# Substitutions in a minibinder for an AraC-family regulator

The target is an Actinomycetes transcriptional regulator with only an HTH domain, from the AraC family.

Target sequence: MLITALRAWFTRPGAQIPAWYRAHSDPVVTPALRLLHDDPAHPWTLPALAAKTGVSRAHLARRFSSLVGQPPMTYLRQRRLALAADLLHEPDTTLAVVADRVGFANAFALSNAFKKEHGISPSEYRTREIRTEI

Starting binder sequence: HLTPEQRRALDERIARLFPITRRLQAKVRRLEAKVAGGSKKAVKKLKRAKRQFMRHRDGFFDALLALS

Predicted complex (target, then binder):
Amino acid sequence: MLITALRAWFTRPGAQIPAWYRAHSDPVVTPALRLLHDDPAHPWTLPALAAKTGVSRAHLARRFSSLVGQPPMTYLRQRRLALAADLLHEPDTTLAVVADRVGFANAFALSNAFKKEHGISPSEYRTREIRTEI
Amino acid sequence: HLTPEQRRALDERIARLFPITRRLQAKVRRLEAKVAGGSKKAVKKLKRAKRQFMRHRDGFFDALLALS
């Protein structure tokens, strides 16, 4: 069982279960994470997530930030950018296709957010990332 | 609907990611303290460490959600 494999970490002196570990078993945050992970491209809003999880927007935002370490919509943006970085390694994808697949409105929106996060454009990122994997 | 092989791979990924993610969080906290203490050199390191932490935490969530 997974918990047995992690047992040694929880028995160390001074060790506490990290908040981000507790997020996977929280009645509010876990359903929100599942929604964002299952369909990151869906045009999620904080009201839509709150409605789906059955709590107020303020409650969801506070609880999610407490356990995950960042607000839900910030988390989603970061996840979309990470997925975009992975897709940029595929040789036949355009920025417009990547943006659509990960949930950015267009290639401009993806490029701007990506550059803020990574410090370089998606095109520069793809050029620098020479794939050596088989 | 997960095969035994798929489940084993997820369990192994979670077991690998947990200690890495925990070490990265500790590194972020140390760098946050240095930045709060005025270290300009730690600012760039902190940004990198935060990105690494978030990426490993994301992978941890992916694996755990796939098991449930």

All structures and binding outcomes here are computed predictions, not laboratory measurements.

## F61V and L67Y

Q: With F61V and L67Y in helix 2, is the binder predicted to hold the target as well as the starting design, our first baseline?

A: No, it is predicted to hold far less well. Binder F61 nestles among target W20, A23, L33, V68 and Y75, while binder L67 only grazes target L2. The variant cannot be placed reliably, so its contacts cannot show which substitution is responsible.

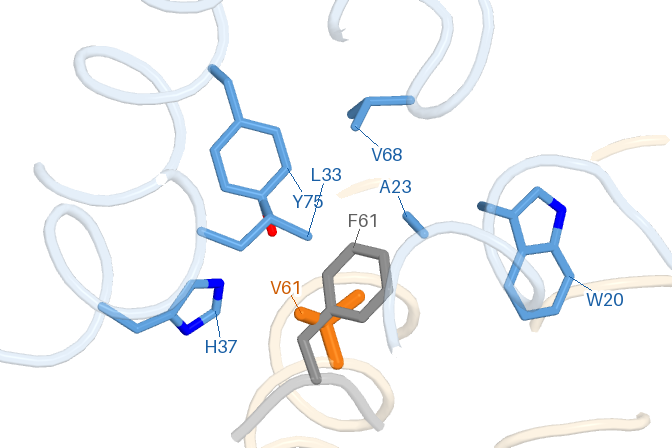
F61V with target W20, L33 and Y75, showing the old side chain in gray, the new in orange and target residues in blue. Each close-up shows one of several predicted models, with close polar atoms joined by dashes; the text goes by what most predictions agree on, which may be fewer bonds.

## F60E

Q: True or false: F60E, in helix 2, weakens predicted binding.

A: True, it becomes far weaker in the model. Binder F60 rests against target W20 and Y21. The variant has no dependable pose, but a charged carboxylate is probably a poor partner for these aromatic rings.

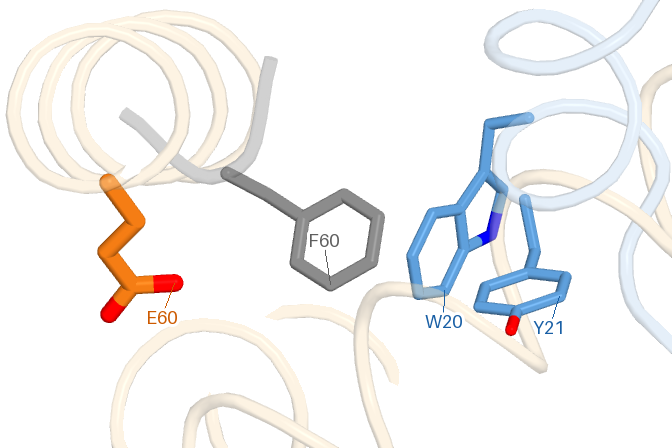
F60E laid onto the baseline pose, beside target W20 and Y21.

## D11E and Q25E

Q: Can a variant with D11E and Q25E in helix 1 out-bind the baseline in the model?

A: No, the prediction is a tie. Binder residue 11 trades a faint touch on target L2 for one on A5. Binder E25 keeps the glutamine's hydrogen bond to target W20, plausibly because either side chain can accept one.

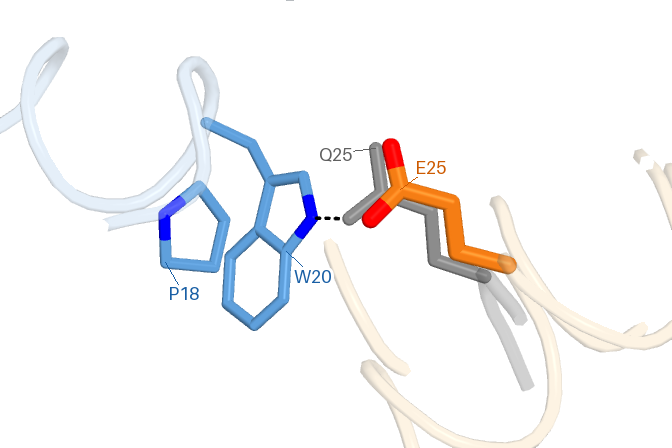
Q25E beside target P18 and W20.

## D62E

Q: With D62E in helix 2, is the binder expected to hold on as well as before?

A: Yes, about as well in the model. Binder D62 forms a hydrogen bond with target H37 and a salt bridge with R79. The longer glutamate keeps only the bridge, suggesting that the hydrogen bond is dispensable here. Ties are not carried forward, so D62 stays.

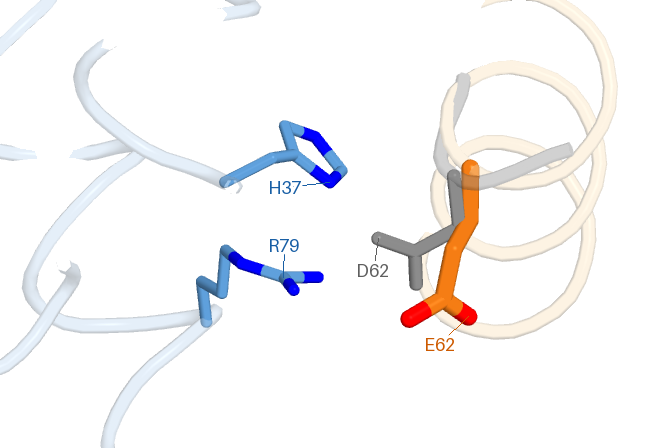
D62E with target H37 and R79.

## D11I and L65H

Q: True or false: D11I in helix 1 with L65H in helix 2 makes a weaker predicted binder.

A: True, predicted binding falls sharply. Binder residue 11 remains peripheral. Binder L65 lies against target L33, R34 and H37; histidine gains a hydrogen bond to target D38 but loses L33 and a backbone hydrogen bond to R34. Poorer nonpolar packing may be the cause, though the two substitutions are not separated.

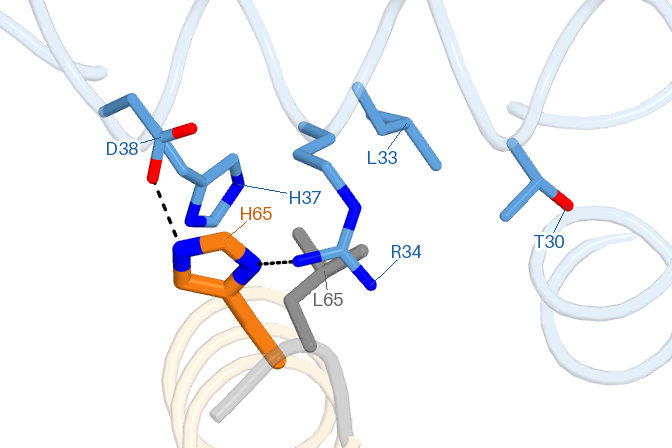
L65H among target L33, R34, H37 and D38.

## L64M

Q: Can L64M, in helix 2, beat the baseline's predicted binding?

A: Yes, it is predicted to bind better. Binder L64 contacts target H24, and methionine keeps that contact while also reaching target I3. Its longer, flexible nonpolar chain seems suited to spanning the two. This variant becomes the baseline.

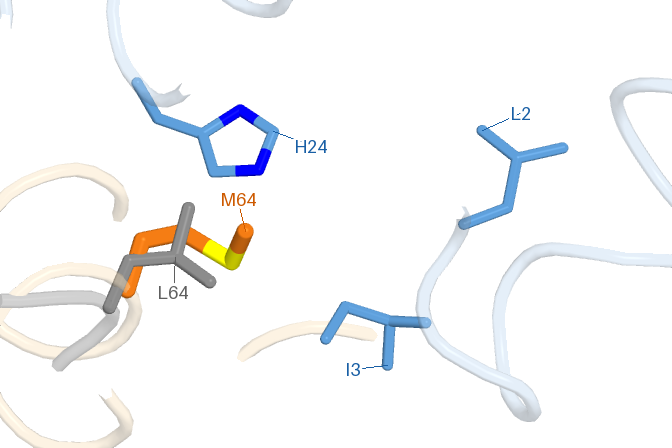
L64M with target L2, I3 and H24.

## D11E

Q: With D11E alone, does the modelled binder still hold on as well?

A: Yes, its predicted hold is about the same. Binder D11, in helix 1, only brushes target I3, and glutamate finds no lasting partner. There appears to be little to lose here.

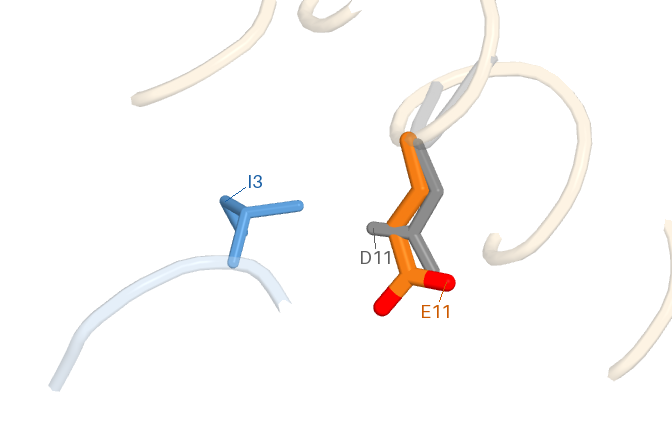
D11E near target I3.

## F61H

Q: True or false: F61H, in helix 2, lowers predicted affinity.

A: False; predicted binding barely shifts. Histidine keeps the phenylalanine's contacts with target W20, L33 and Y75, exchanges A23 and V68 for H24 and H37, and hydrogen-bonds to H24. The new interactions may offset those lost, suggesting that this site accepts polarity. The baseline keeps F61.

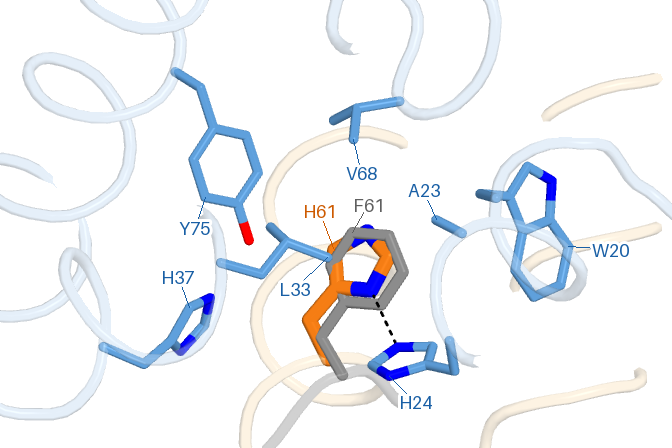
F61H among target W20, H24, L33, H37 and Y75.

## F18M

Q: Is the F18M variant, altered in helix 1, expected to out-bind the baseline?

A: No, it is predicted to fall far short. Binder F18 sits among target L6, W9, F10, P18, W20 and Y21. Methionine retains the aromatic neighbors but loses L6 and P18. Being nonpolar is apparently not enough, and the broad ring probably fills this space better.

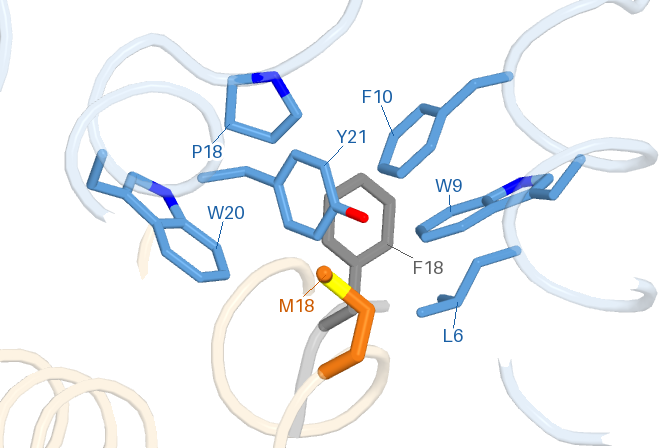
F18M among target L6, W9, F10, P18, W20 and Y21.

## I14A

Q: Does the predicted hold survive I14A in helix 1?

A: Yes, it is essentially unchanged in the model. Binder I14 only skims target L6, while alanine settles against target L2, so the larger side chain seems to add little. The baseline keeps I14.

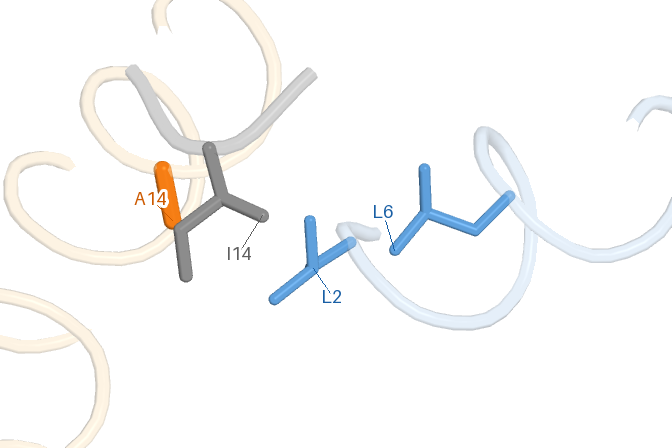
I14A beside target L2 and L6.

## D58E

Q: True or false: D58E, in helix 2, weakens computed binding.

A: False; the prediction hardly moves. Binder D58 touches and hydrogen-bonds to target Y75, whereas glutamate lies against target R79 and forms a salt bridge. One polar interaction appears to replace another, and D58 stays.

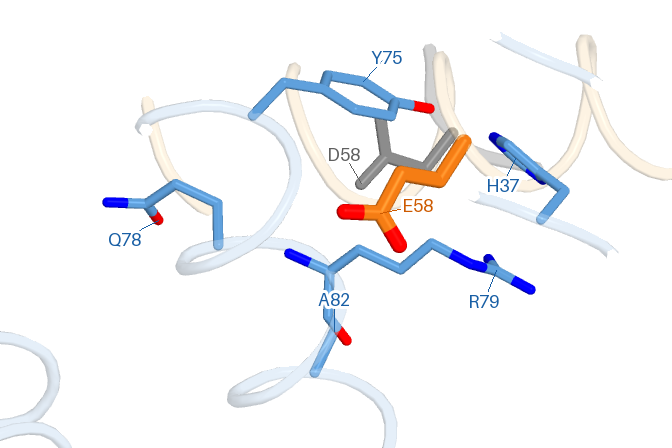
D58E with target Y75 and R79.

## R57H

Q: Can R57H, in helix 2, outdo the baseline in predicted binding?

A: No, it falls far short in the prediction. Binder R57 stretches along target W20 and Y75 and hydrogen-bonds to Q70 and the V68 backbone. Histidine may be too short and rigid to do the same, but the variant gives no trustworthy pose to check this against.

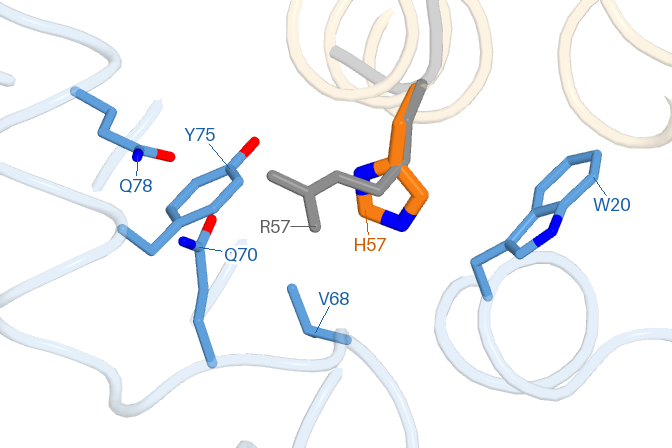
R57H laid onto the baseline pose, with target W20, V68, Q70 and Y75.

## K47I

Q: With K47I in helix 2, is the binder predicted to keep its grip?

A: No, its predicted grip is much weaker. Binder K47 only grazes target K116 and E117, and isoleucine leans on target H118. A positive charge is removed, but these contacts do not explain so large a loss.

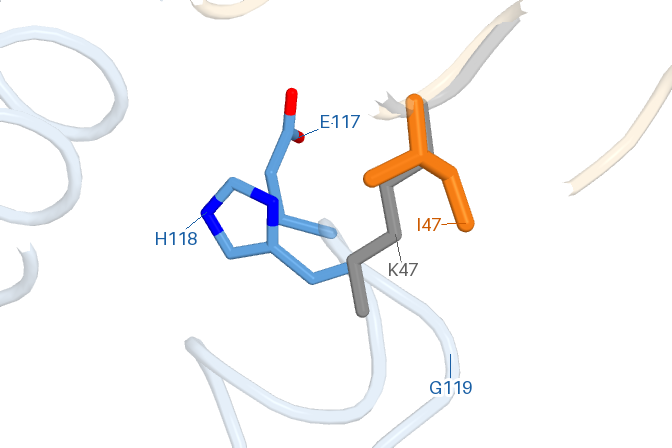
K47I with the old binder laid onto the new pose, near target E117, H118 and G119.

## F18V and F61L

Q: True or false: F18V in helix 1 with F61L in helix 2 weakens predicted binding.

A: True, it becomes weaker in the model. Binder V18 keeps target L6, F10 and Y21 but loses W9, P18 and W20. Binder L61 reaches only target H24 and L33. Both smaller side chains cover less of the target, so either could contribute.

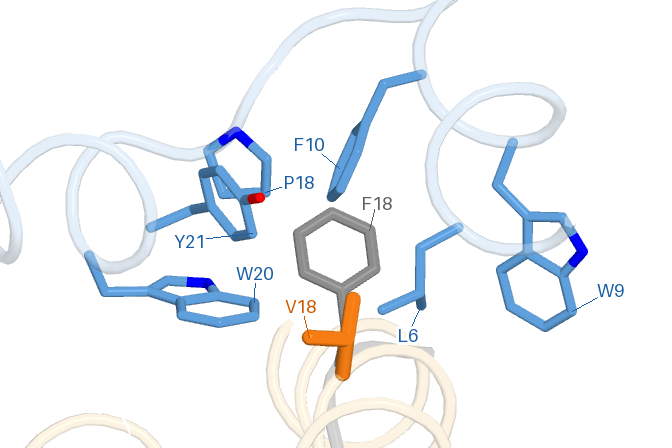
F18V among target L6, W9, F10, P18, W20 and Y21.

## F61N

Q: Can the F61N variant, altered in helix 2, out-bind the baseline in the model?

A: Yes, predicted binding improves. Asparagine gives up much of the ring's packing but hydrogen-bonds to target H24 and Y75. Binder D58 meanwhile leaves target Y75 for a salt bridge with R79. A compact amide, able to donate and accept hydrogen bonds, may suit these polar groups. F61N joins L64M in the baseline.

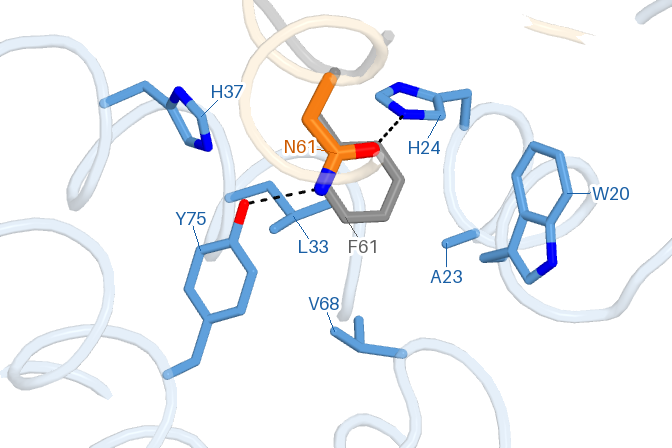
F61N with target W20, H24, L33 and Y75.

## K47R and N61H

Q: With K47R and N61H in helix 2, is the binder expected to hold on as well?

A: No, it is expected to hold far less well. Binder R47 loses the lysine's faint contacts with target K116 and E117. Binder H61 packs more widely than asparagine and still hydrogen-bonds to target H24, but no longer to Y75. Since histidine only tied with phenylalanine, it plausibly explains part of the drop; K47R may also contribute.

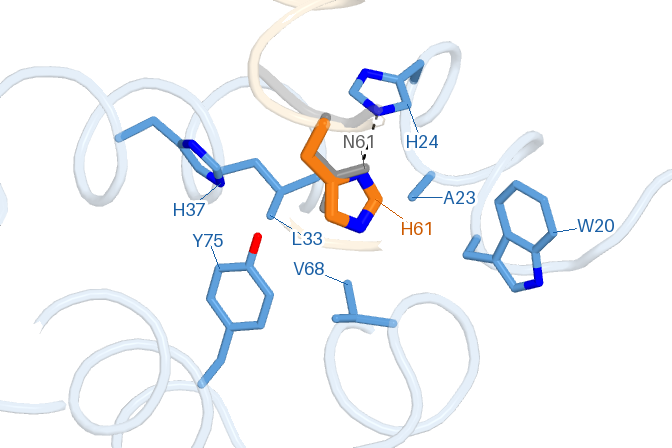
N61H among target W20, H24, L33, H37 and Y75.

## I14A and P19Q

Q: True or false: I14A and P19Q, both in helix 1, make a weaker predicted binder.

A: False, it is predicted to become stronger. Glancing contacts turn into closer packing, with binder A14 against target I3 and binder Q19 against target W9. Binder D11 also gains hydrogen bonds to the backbone of target T4 and A5, although binder R55 loses its salt bridge to target D86.

Alanine may let the target's N-terminal segment approach while glutamine reaches along the tryptophan. I14A alone tied on an earlier baseline and P19Q is untested alone, so credit belongs to the pair. Both enter the baseline.

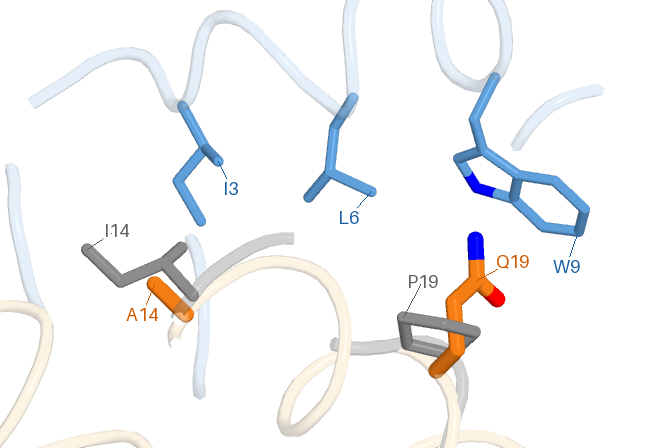
I14A and P19Q with target I3, L6 and W9.

## R57L and D58F

Q: Can R57L with D58F, neighbors in helix 2, surpass the baseline's predicted binding?

A: No, they are predicted to tie. Binder L57 keeps target W20 but loses the arginine's hydrogen bonds. Binder F58 trades a salt bridge with target R79 for packing against Y75, Q78, R79 and A82. That added surface may compensate for the lost polar bonds. Neither substitution is kept.

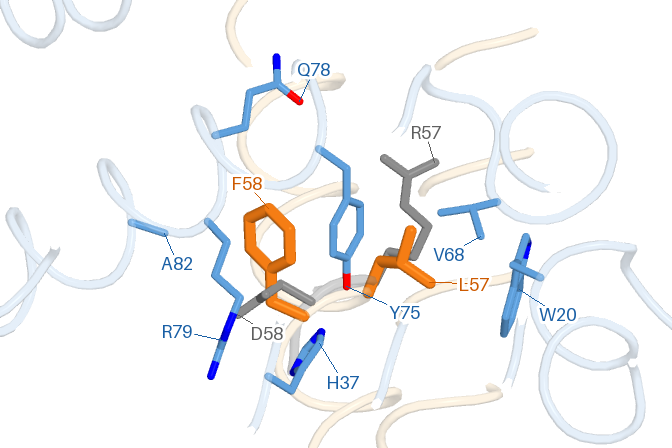
R57L and D58F with target W20, Y75, Q78, R79 and A82.

## M64I and L65V

Q: With M64I and L65V in helix 2, does the modelled binder hold on as before?

A: No, predicted binding is far weaker. Binder M64 spans target I3 and H24, and binder L65 meets target H24, L33, R34 and H37. The beta-branched replacements have less reach and may suit the helix less well, but without a reliable pose the cause is uncertain.

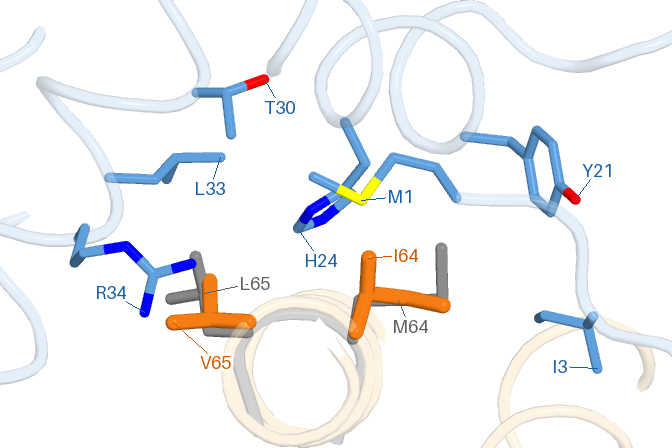
M64I and L65V laid onto the baseline pose, near target I3, H24, L33 and R34.

## The best design: I14A, P19Q, F61N and L64M

With these four substitutions, the binder is predicted to bind far better than the starting design, and its interface is modelled with confidence.

Final binder sequence: HLTPEQRRALDERAARLFQITRRLQAKVRRLEAKVAGGSKKAVKKLKRAKRQFMRHRDGFNDAMLALS

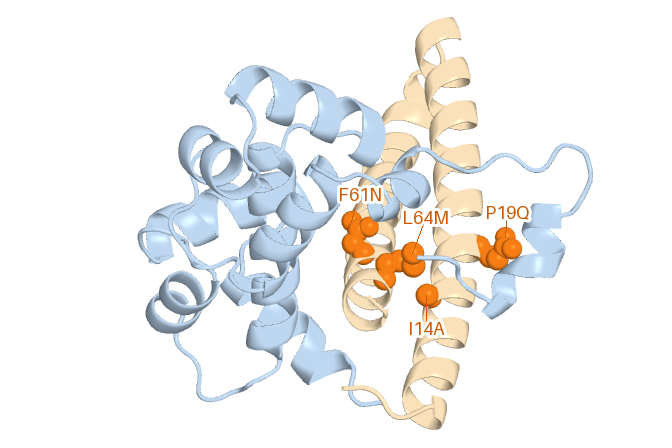
The final complex, with the target pale blue, the binder pale orange and side chains that differ from the start as orange spheres.

## What this target wants from a binder

The predictions favor aromatic rings at binder positions 18 and 60, facing the target's hydrophobic patch around W20 and Y21. They favor nonpolar reach near the end of helix 2, with methionine at 64 for target I3 and H24, and leucine at 65 for target L33, R34 and H37. In helix 1, they prefer a small A14 paired with Q19.

At binder position 61, they favor asparagine, which hydrogen-bonds to target H24 and Y75, over the larger rings. Either acid at binder 58 or 62 can pair with target R79. Binder R57 suits target Q70 and the V68 backbone, although leucine is tolerated alongside F58.

The predictions argue against the binder substitutions F18M, F60E, R57H and K47I, the last despite the lysine's scant contacts. Histidine at 65 and beta-branched residues at 18, 61, 64 or 65 also look unfavorable, though that evidence comes only from paired substitutions.